The target is a TetR family transcriptional regulator from Alteromonadaceae: MKYAESEVIEKATTLFWQKGFQAAGMRDIQQALDMRPGSIYARFKSKEGLFQLVVEKYVTNSQEKLSIVINADCPLDALRAFFVSELINPEEMRFQRQCLLIKSITELEMLGENGKQSVLDGMSTLKACFKSIVEKAVQTNSLPTSTPVDKAADWLQNQFVGLRTFALMQSDDHAIETMIDKVLIDLKTSWPE

The starting design is a 63-residue minibinder: MTEQQLKRLKKRFEKLKKIDLSKSEWEVIEQYLKLEIKRASPEQRRFLEGILKDIRKIIEKLE

Predicted starting complex, target first:
Amino acid sequence: MKYAESEVIEKATTLFWQKGFQAAGMRDIQQALDMRPGSIYARFKSKEGLFQLVVEKYVTNSQEKLSIVINADCPLDALRAFFVSELINPEEMRFQRQCLLIKSITELEMLGENGKQSVLDGMSTLKACFKSIVEKAVQTNSLPTSTPVDKAADWLQNQFVGLRTFALMQSDDHAIETMIDKVLIDLKTSWPE
Amino acid sequence: MTEQQLKRLKKRFEKLKKIDLSKSEWEVIEQYLKLEIKRASPEQRRFLEGILKDIRKIIEKLE
């Protein structure tokens, strides 16, 4: 069952990533998962229940990737590799440049309270990962000790949202790479008082 | 992971090869592929391990 469950959640993730929560109907879900409505209900209880599992898996996968950055000997080089791996992909995979959590925020009022909370909790969790990366970069002298860690983490997460949006509309991988490099340069500069 | 998704991973790897990544950056990409291998079925692992071998050769050259 391990591979079947992972595959089901992966298919659901792709569907919600492509269509969004609201536009993905139960017929779309049945087709994507190759499951009857009764089986979907028994396993996931509702469309929102399935969505919550998708969000949780997305966040866990993101945490695993960001943990590799946090634990790297050279955290800013590792962060660059993370950005490149997330944003530079074949055209047919362009939709993955978009953050599922950010996409879900634009539909936040269409989610129930549990779905909304899962999205907000996921955002908070990923912010904590960016904070750990900044902390590690200060500890390894890749960033100045004067770096305001919490503000830099918020800024970095915000810049990553911008990079994803830019990459979604951009066909030129070099332009994407240039923007990634600019973000990393700016992370090292002085912060306004 | 479907056969289509495996082909997509191979295409992603080929795009990454066109970027001038440092040794330390390739080591991160290697770790990301190891995460995918951990989640893959035994049959899919052999395909992904071929990609991993290619990544390790790139890293070795950068030493």

The binder's first helix lies against a target loop running from Ile88 to Met93. Its second helix crosses a helical surface where the target's Ile68, Ala78, Ala81 and Phe82 form a nonpolar patch bordered by charged residues. All structures and binding effects here are computed, not measured. Each step applies swaps to the template, meaning the best design so far.

What does K15L+Y32A do to the starting design? It is predicted to weaken binding greatly. In the template, binder Lys15 rests against the target loop and forms a salt bridge with target Asp173, while binder Tyr32 covers the target's Lys65, Ile68, Phe82 and Ser85 and hydrogen-bonds to the Lys65 backbone. The variant cannot be placed reliably on the target, so its contacts are unknown and neither swap can be singled out.

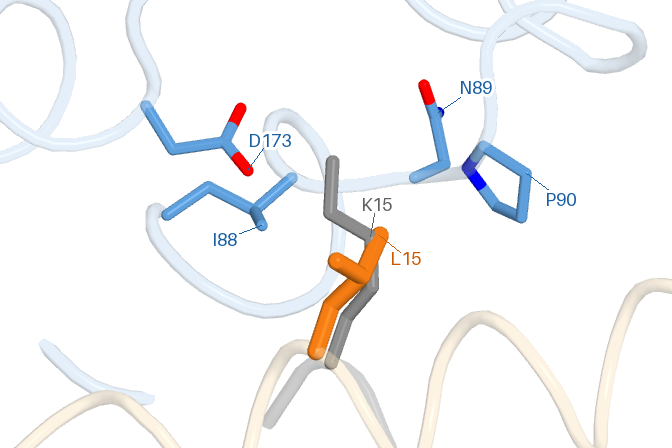
K15L beside target Ile88, Asn89, Pro90 and Asp173, with the old side chain gray, the new one orange and target residues blue. Only one of the repeated predictions is pictured each time, with dashes for its possible hydrogen bonds; a bond that most other predictions lack is treated as absent in the text.

How does R8Y+R12W, in the first helix, fare? It gives a better predicted binder and becomes the template. Binder Tyr8 keeps the contact with target Met93 and adds Glu92. Binder Trp12 retains a hydrogen bond to the target backbone at Ser85 and adds another at Ile88. A closer fit to the loop may explain the gain, though either swap could be responsible.

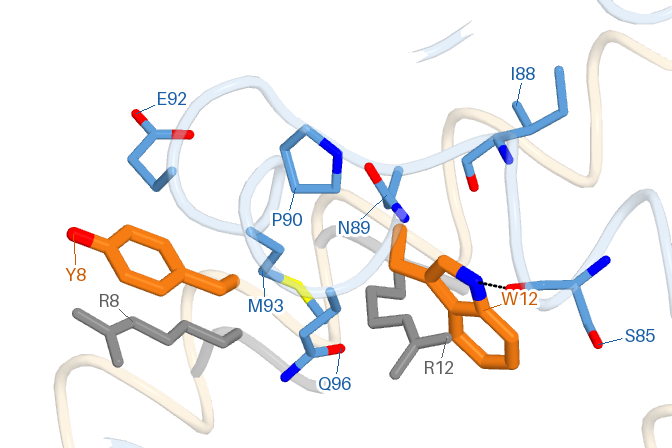
R8Y+R12W near target Ser85, Ile88, Glu92 and Met93.

What follows from K15L+Y32I? This step is a predicted loss. Binder Leu15 gives up target Ile88 and the Asp173 salt bridge, and binder Ile32 loses target Ile68, Ser85 and the backbone hydrogen bond. Both new side chains are nonpolar, but that seems not to replace lysine's charge or tyrosine's reach.

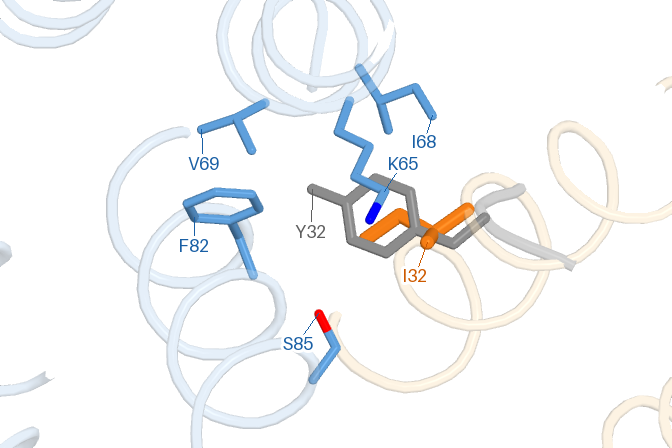
Y32I among target Lys65, Ile68, Phe82 and Ser85.

What about E25D+R39A, in the second helix? Predicted binding weakens. Binder Asp25 still pairs with target Arg80, but Ala39 cannot reproduce the arginine's hydrogen bond to target Asn61 or its salt bridge with Glu64. Those missing links may be the cost, although hydrogen bonds from binder Trp12 and Ser24 also disappear.

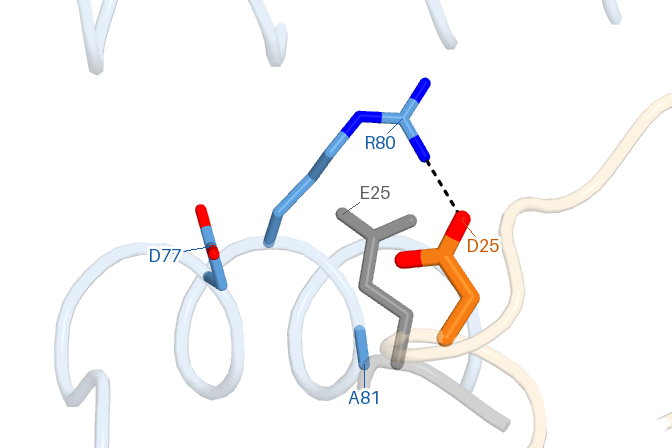
E25D beside target Asp77, Arg80 and Ala81.

Where does W12Q+E25G lead? It is predicted to strengthen binding, and both swaps enter the template. Binder Gln12 makes the same backbone hydrogen bonds as tryptophan, so these need no large ring. Gly25 hardly meets the target, but it removes a negative charge that sat near target Asp77, at the price of the Arg80 salt bridge. The binder's loop now engages: the Asp20 backbone bonds to target Arg80, Leu21 meets target Ala81, and Ser22 replaces Ser24 in bonding to target Asp77. Less repulsion and a better-seated loop are plausible reasons.

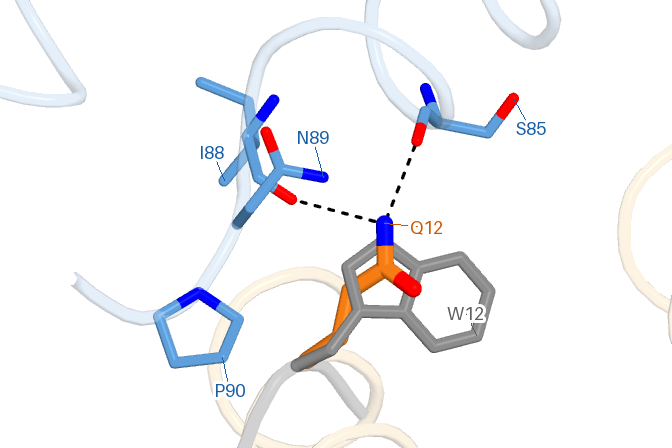
W12Q beside target Ser85, Ile88, Asn89 and Pro90.

What happens with M1L+K15P? The predicted loss is large. Binder position 1 has no lasting target contact before or after. Pro15 keeps only target Pro90, and binder Gln12 loses its hydrogen bonds to the target backbone. Proline lacks the backbone NH that a helix relies on, so it probably distorts this segment as well as removing the salt bridge.

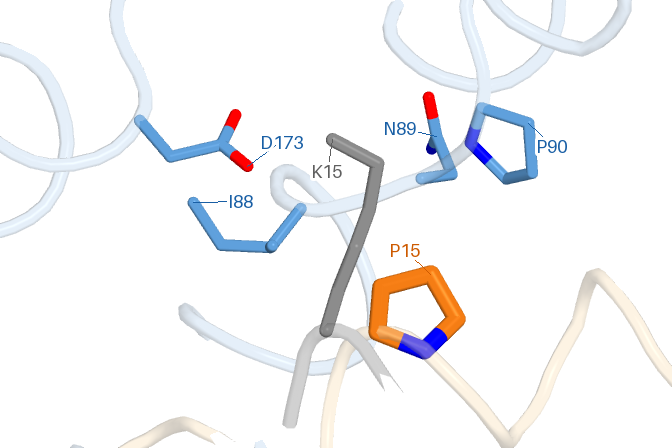
K15P near target Ile88, Asn89, Pro90 and Asp173.

How does K11M+S24A compare? Predicted binding is about the same, and the template stays. Binder Met11 still leans on target Pro90 but forgoes the Glu92 salt bridge, while Ala24 touches target Cys74 as serine did. Neither that bridge nor the serine hydroxyl appears essential.

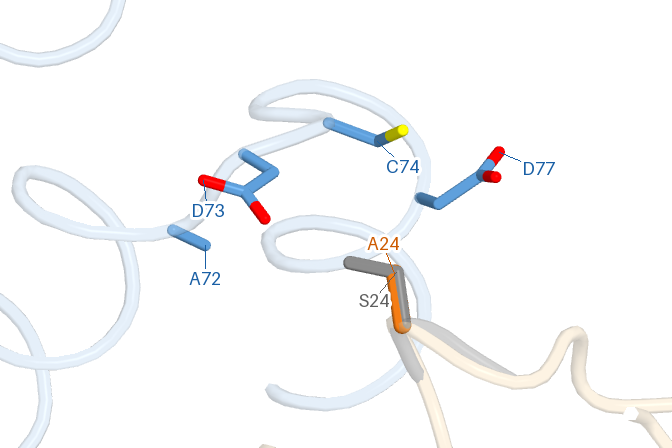
S24A beside target Asp73, Cys74 and Asp77.

And Y8F+S24K? It makes no appreciable predicted difference and is not kept. Binder Phe8 holds the same target residues, Glu92 and Met93, suggesting that the tyrosine hydroxyl is dispensable. Binder Lys24 gains a salt bridge with target Asp73, but such surface pairs often add little because water competes for both charges.

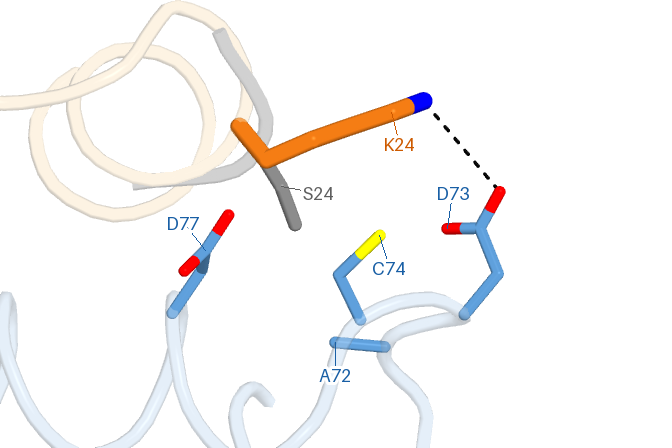
S24K near target Asp73, Cys74 and Asp77.

What comes of G25S+Y32M? The result is a poorer predicted binder. Binder Ser25 adds a hydrogen bond to the backbone of target Asp77. Met32 still reaches target Ile68 and Phe82 but lets go of Lys65 and Ser85, so a flexible chain may cover this patch less well than a flat ring.

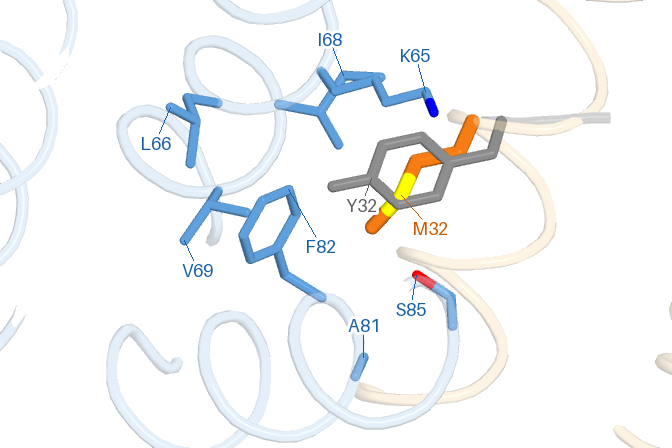
Y32M among target Lys65, Ile68, Phe82 and Ser85.

How does the template respond to L16F+Y32F? Predicted binding holds roughly level, and neither swap is carried forward. Binder Phe16 adds target Ser85 to its contacts with Val84 and Ile88. Phe32 loses the hydrogen bond but touches all the target residues that tyrosine did. The ring seems to matter more than the hydroxyl, unless Phe16 is masking a loss.

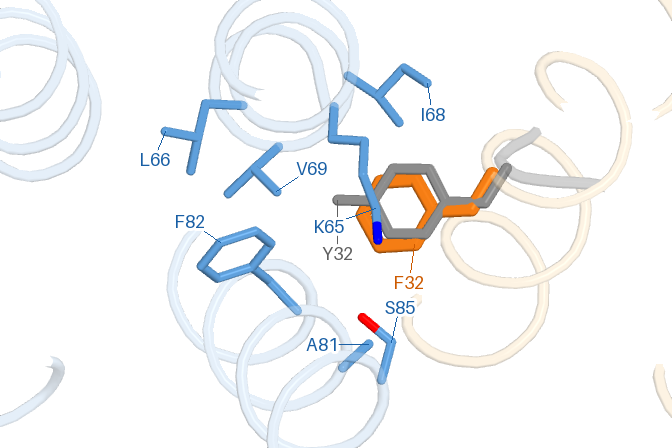
Y32F among target Lys65, Ile68, Phe82 and Ser85.

What is the effect of I29M+Y32E? It is predicted to weaken binding. Binder Met29 settles against target Ala81 and Ser85, which isoleucine only grazed. Glu32 hydrogen-bonds to target Ser85 but abandons the ring's contacts, and its charge is probably ill suited to the nonpolar patch.

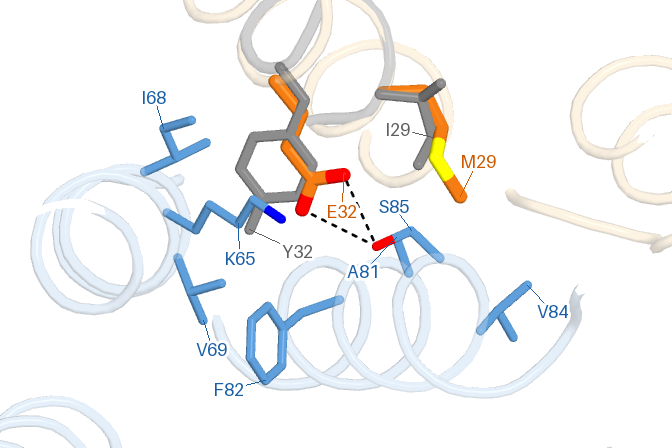
I29M+Y32E near target Ile68, Ala81, Phe82 and Ser85.

What does L21M+S24P bring? The step is about neutral for predicted binding, so the template stands. Binder Met21 and Pro24 preserve the contacts with target Ala81 and Cys74, respectively. Position 24 lies near the start of the second helix, where proline is generally easier to accommodate.

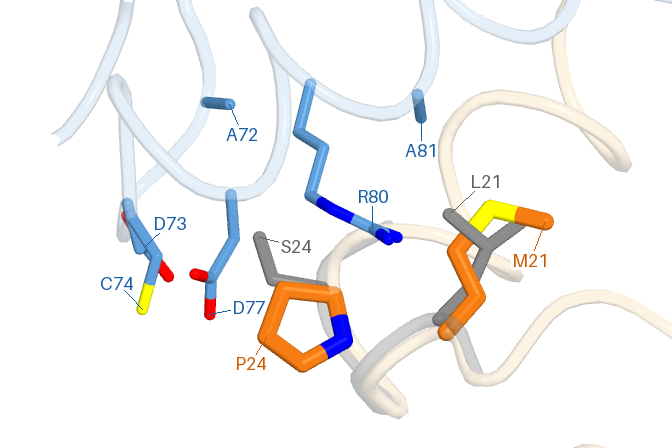
L21M+S24P near target Cys74, Asp77, Arg80 and Ala81.

How does L16F+Y32M turn out? It yields a far poorer predicted binder. Binder Phe16 now touches only target Val84, Met32 keeps only target Lys65 and Phe82, and binder Lys15 slips off target Pro90. Since L16F is tolerated alongside Phe32, the comparison points to the missing ring at position 32, perhaps compounded by a shift of the first helix.

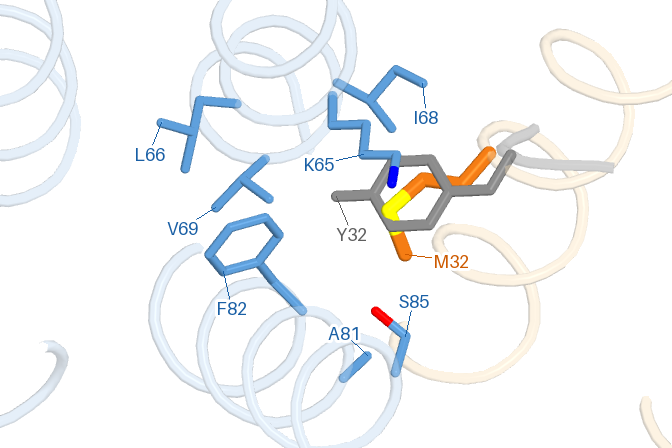
Y32M beside target Lys65, Ile68, Phe82 and Ser85.

What about S24I+V28W? Predicted binding falls sharply. Binder Ile24 adds a contact with target Asp77. Trp28 keeps valine's target neighbors, Ile68, Ala78 and Ala81, and spreads onto Lys65, Val69, Phe82 and Ser85. It also bonds to the target's Lys65 backbone, while binder Tyr32 loses that bond. The added contacts do not explain the loss, though the two rings may be competing for space.

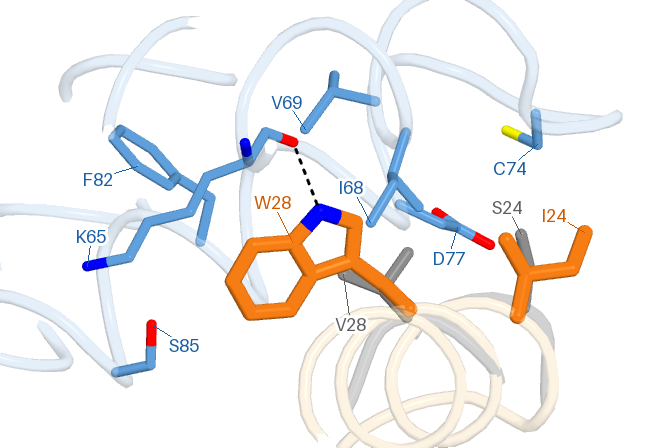
S24I+V28W near target Lys65, Ile68, Cys74, Asp77 and Phe82.

Where does Q12L+Y32R leave the design? It suffers a large predicted loss. Binder Leu12 touches target Asn89 and Pro90, but its side chain cannot form hydrogen bonds. Arg32 finds a salt bridge with target Glu86, yet leaves the nonpolar patch and brings positive charge close to target Lys65. Both helices probably lose grip.

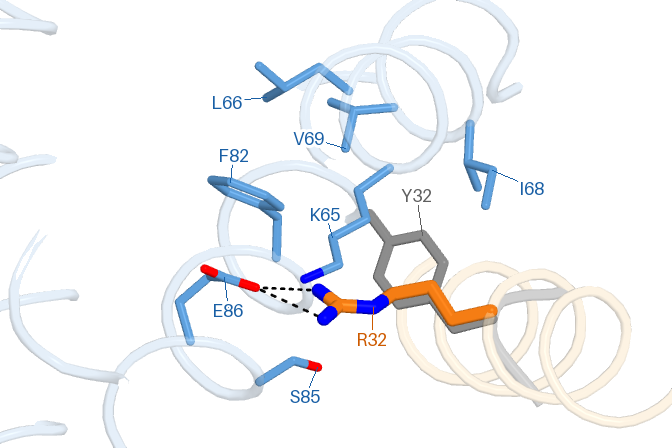
Y32R among target Lys65, Ile68, Phe82 and Glu86.

What does Y8K+K15N do? Binding is predicted to weaken. Binder Lys8 maintains contact with target Glu92 and Met93. The shorter Asn15 merely brushes the target loop and lacks the Asp173 salt bridge, and binder Gln12 loses its bond to target Ile88. Position 15 looks the likelier cause, though this step does not isolate it.

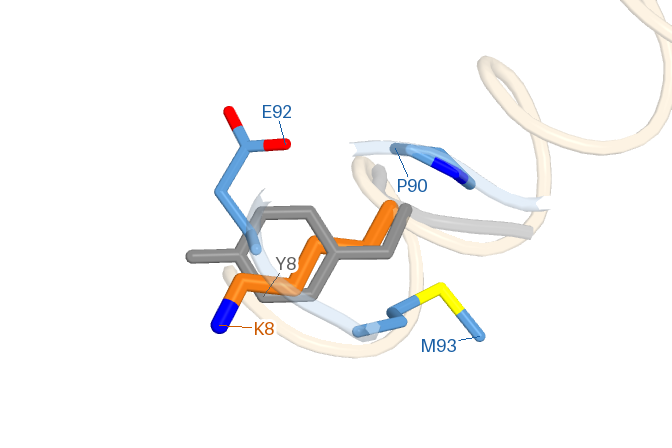
Y8K beside target Pro90, Glu92 and Met93.

The best design overall carries R8Y+R12Q+E25G and is a far better predicted binder than the start, with a confidently modelled interface: MTEQQLKYLKKQFEKLKKIDLSKSGWEVIEQYLKLEIKRASPEQRRFLEGILKDIRKIIEKLE

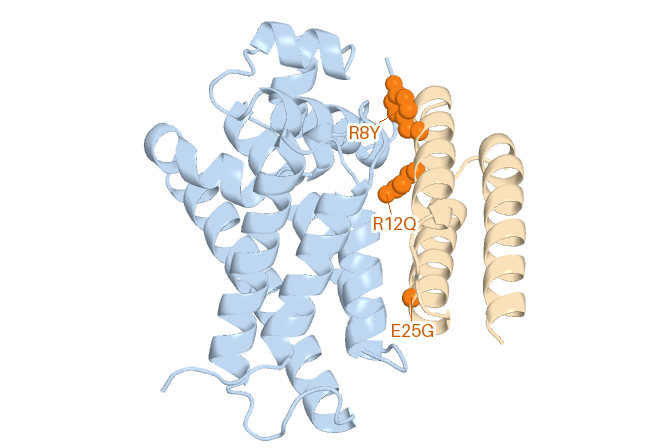
The whole final complex, with the target pale blue, the binder pale orange and side chains that differ from the start as orange spheres.

Against this target, the predictions favor a binder that holds both the loop and the nonpolar patch. On the binder's first helix, that means an aromatic residue at position 8, a hydrogen-bond donor such as glutamine at 12 for the target backbone, and lysine at 15 to reach target Asp173. On the second, it means tyrosine or phenylalanine at 32, a compact nonpolar residue such as valine at 28, and glycine rather than an acid at 25, near target Asp77. Binder positions 11, 21 and 24 appear tolerant.

Because the swaps come in pairs, these preferences are inferences. The predictions disfavor designs that lose the ring at 32, put tryptophan at 28 or leucine at 12, or replace Lys15, even when new contacts appear elsewhere.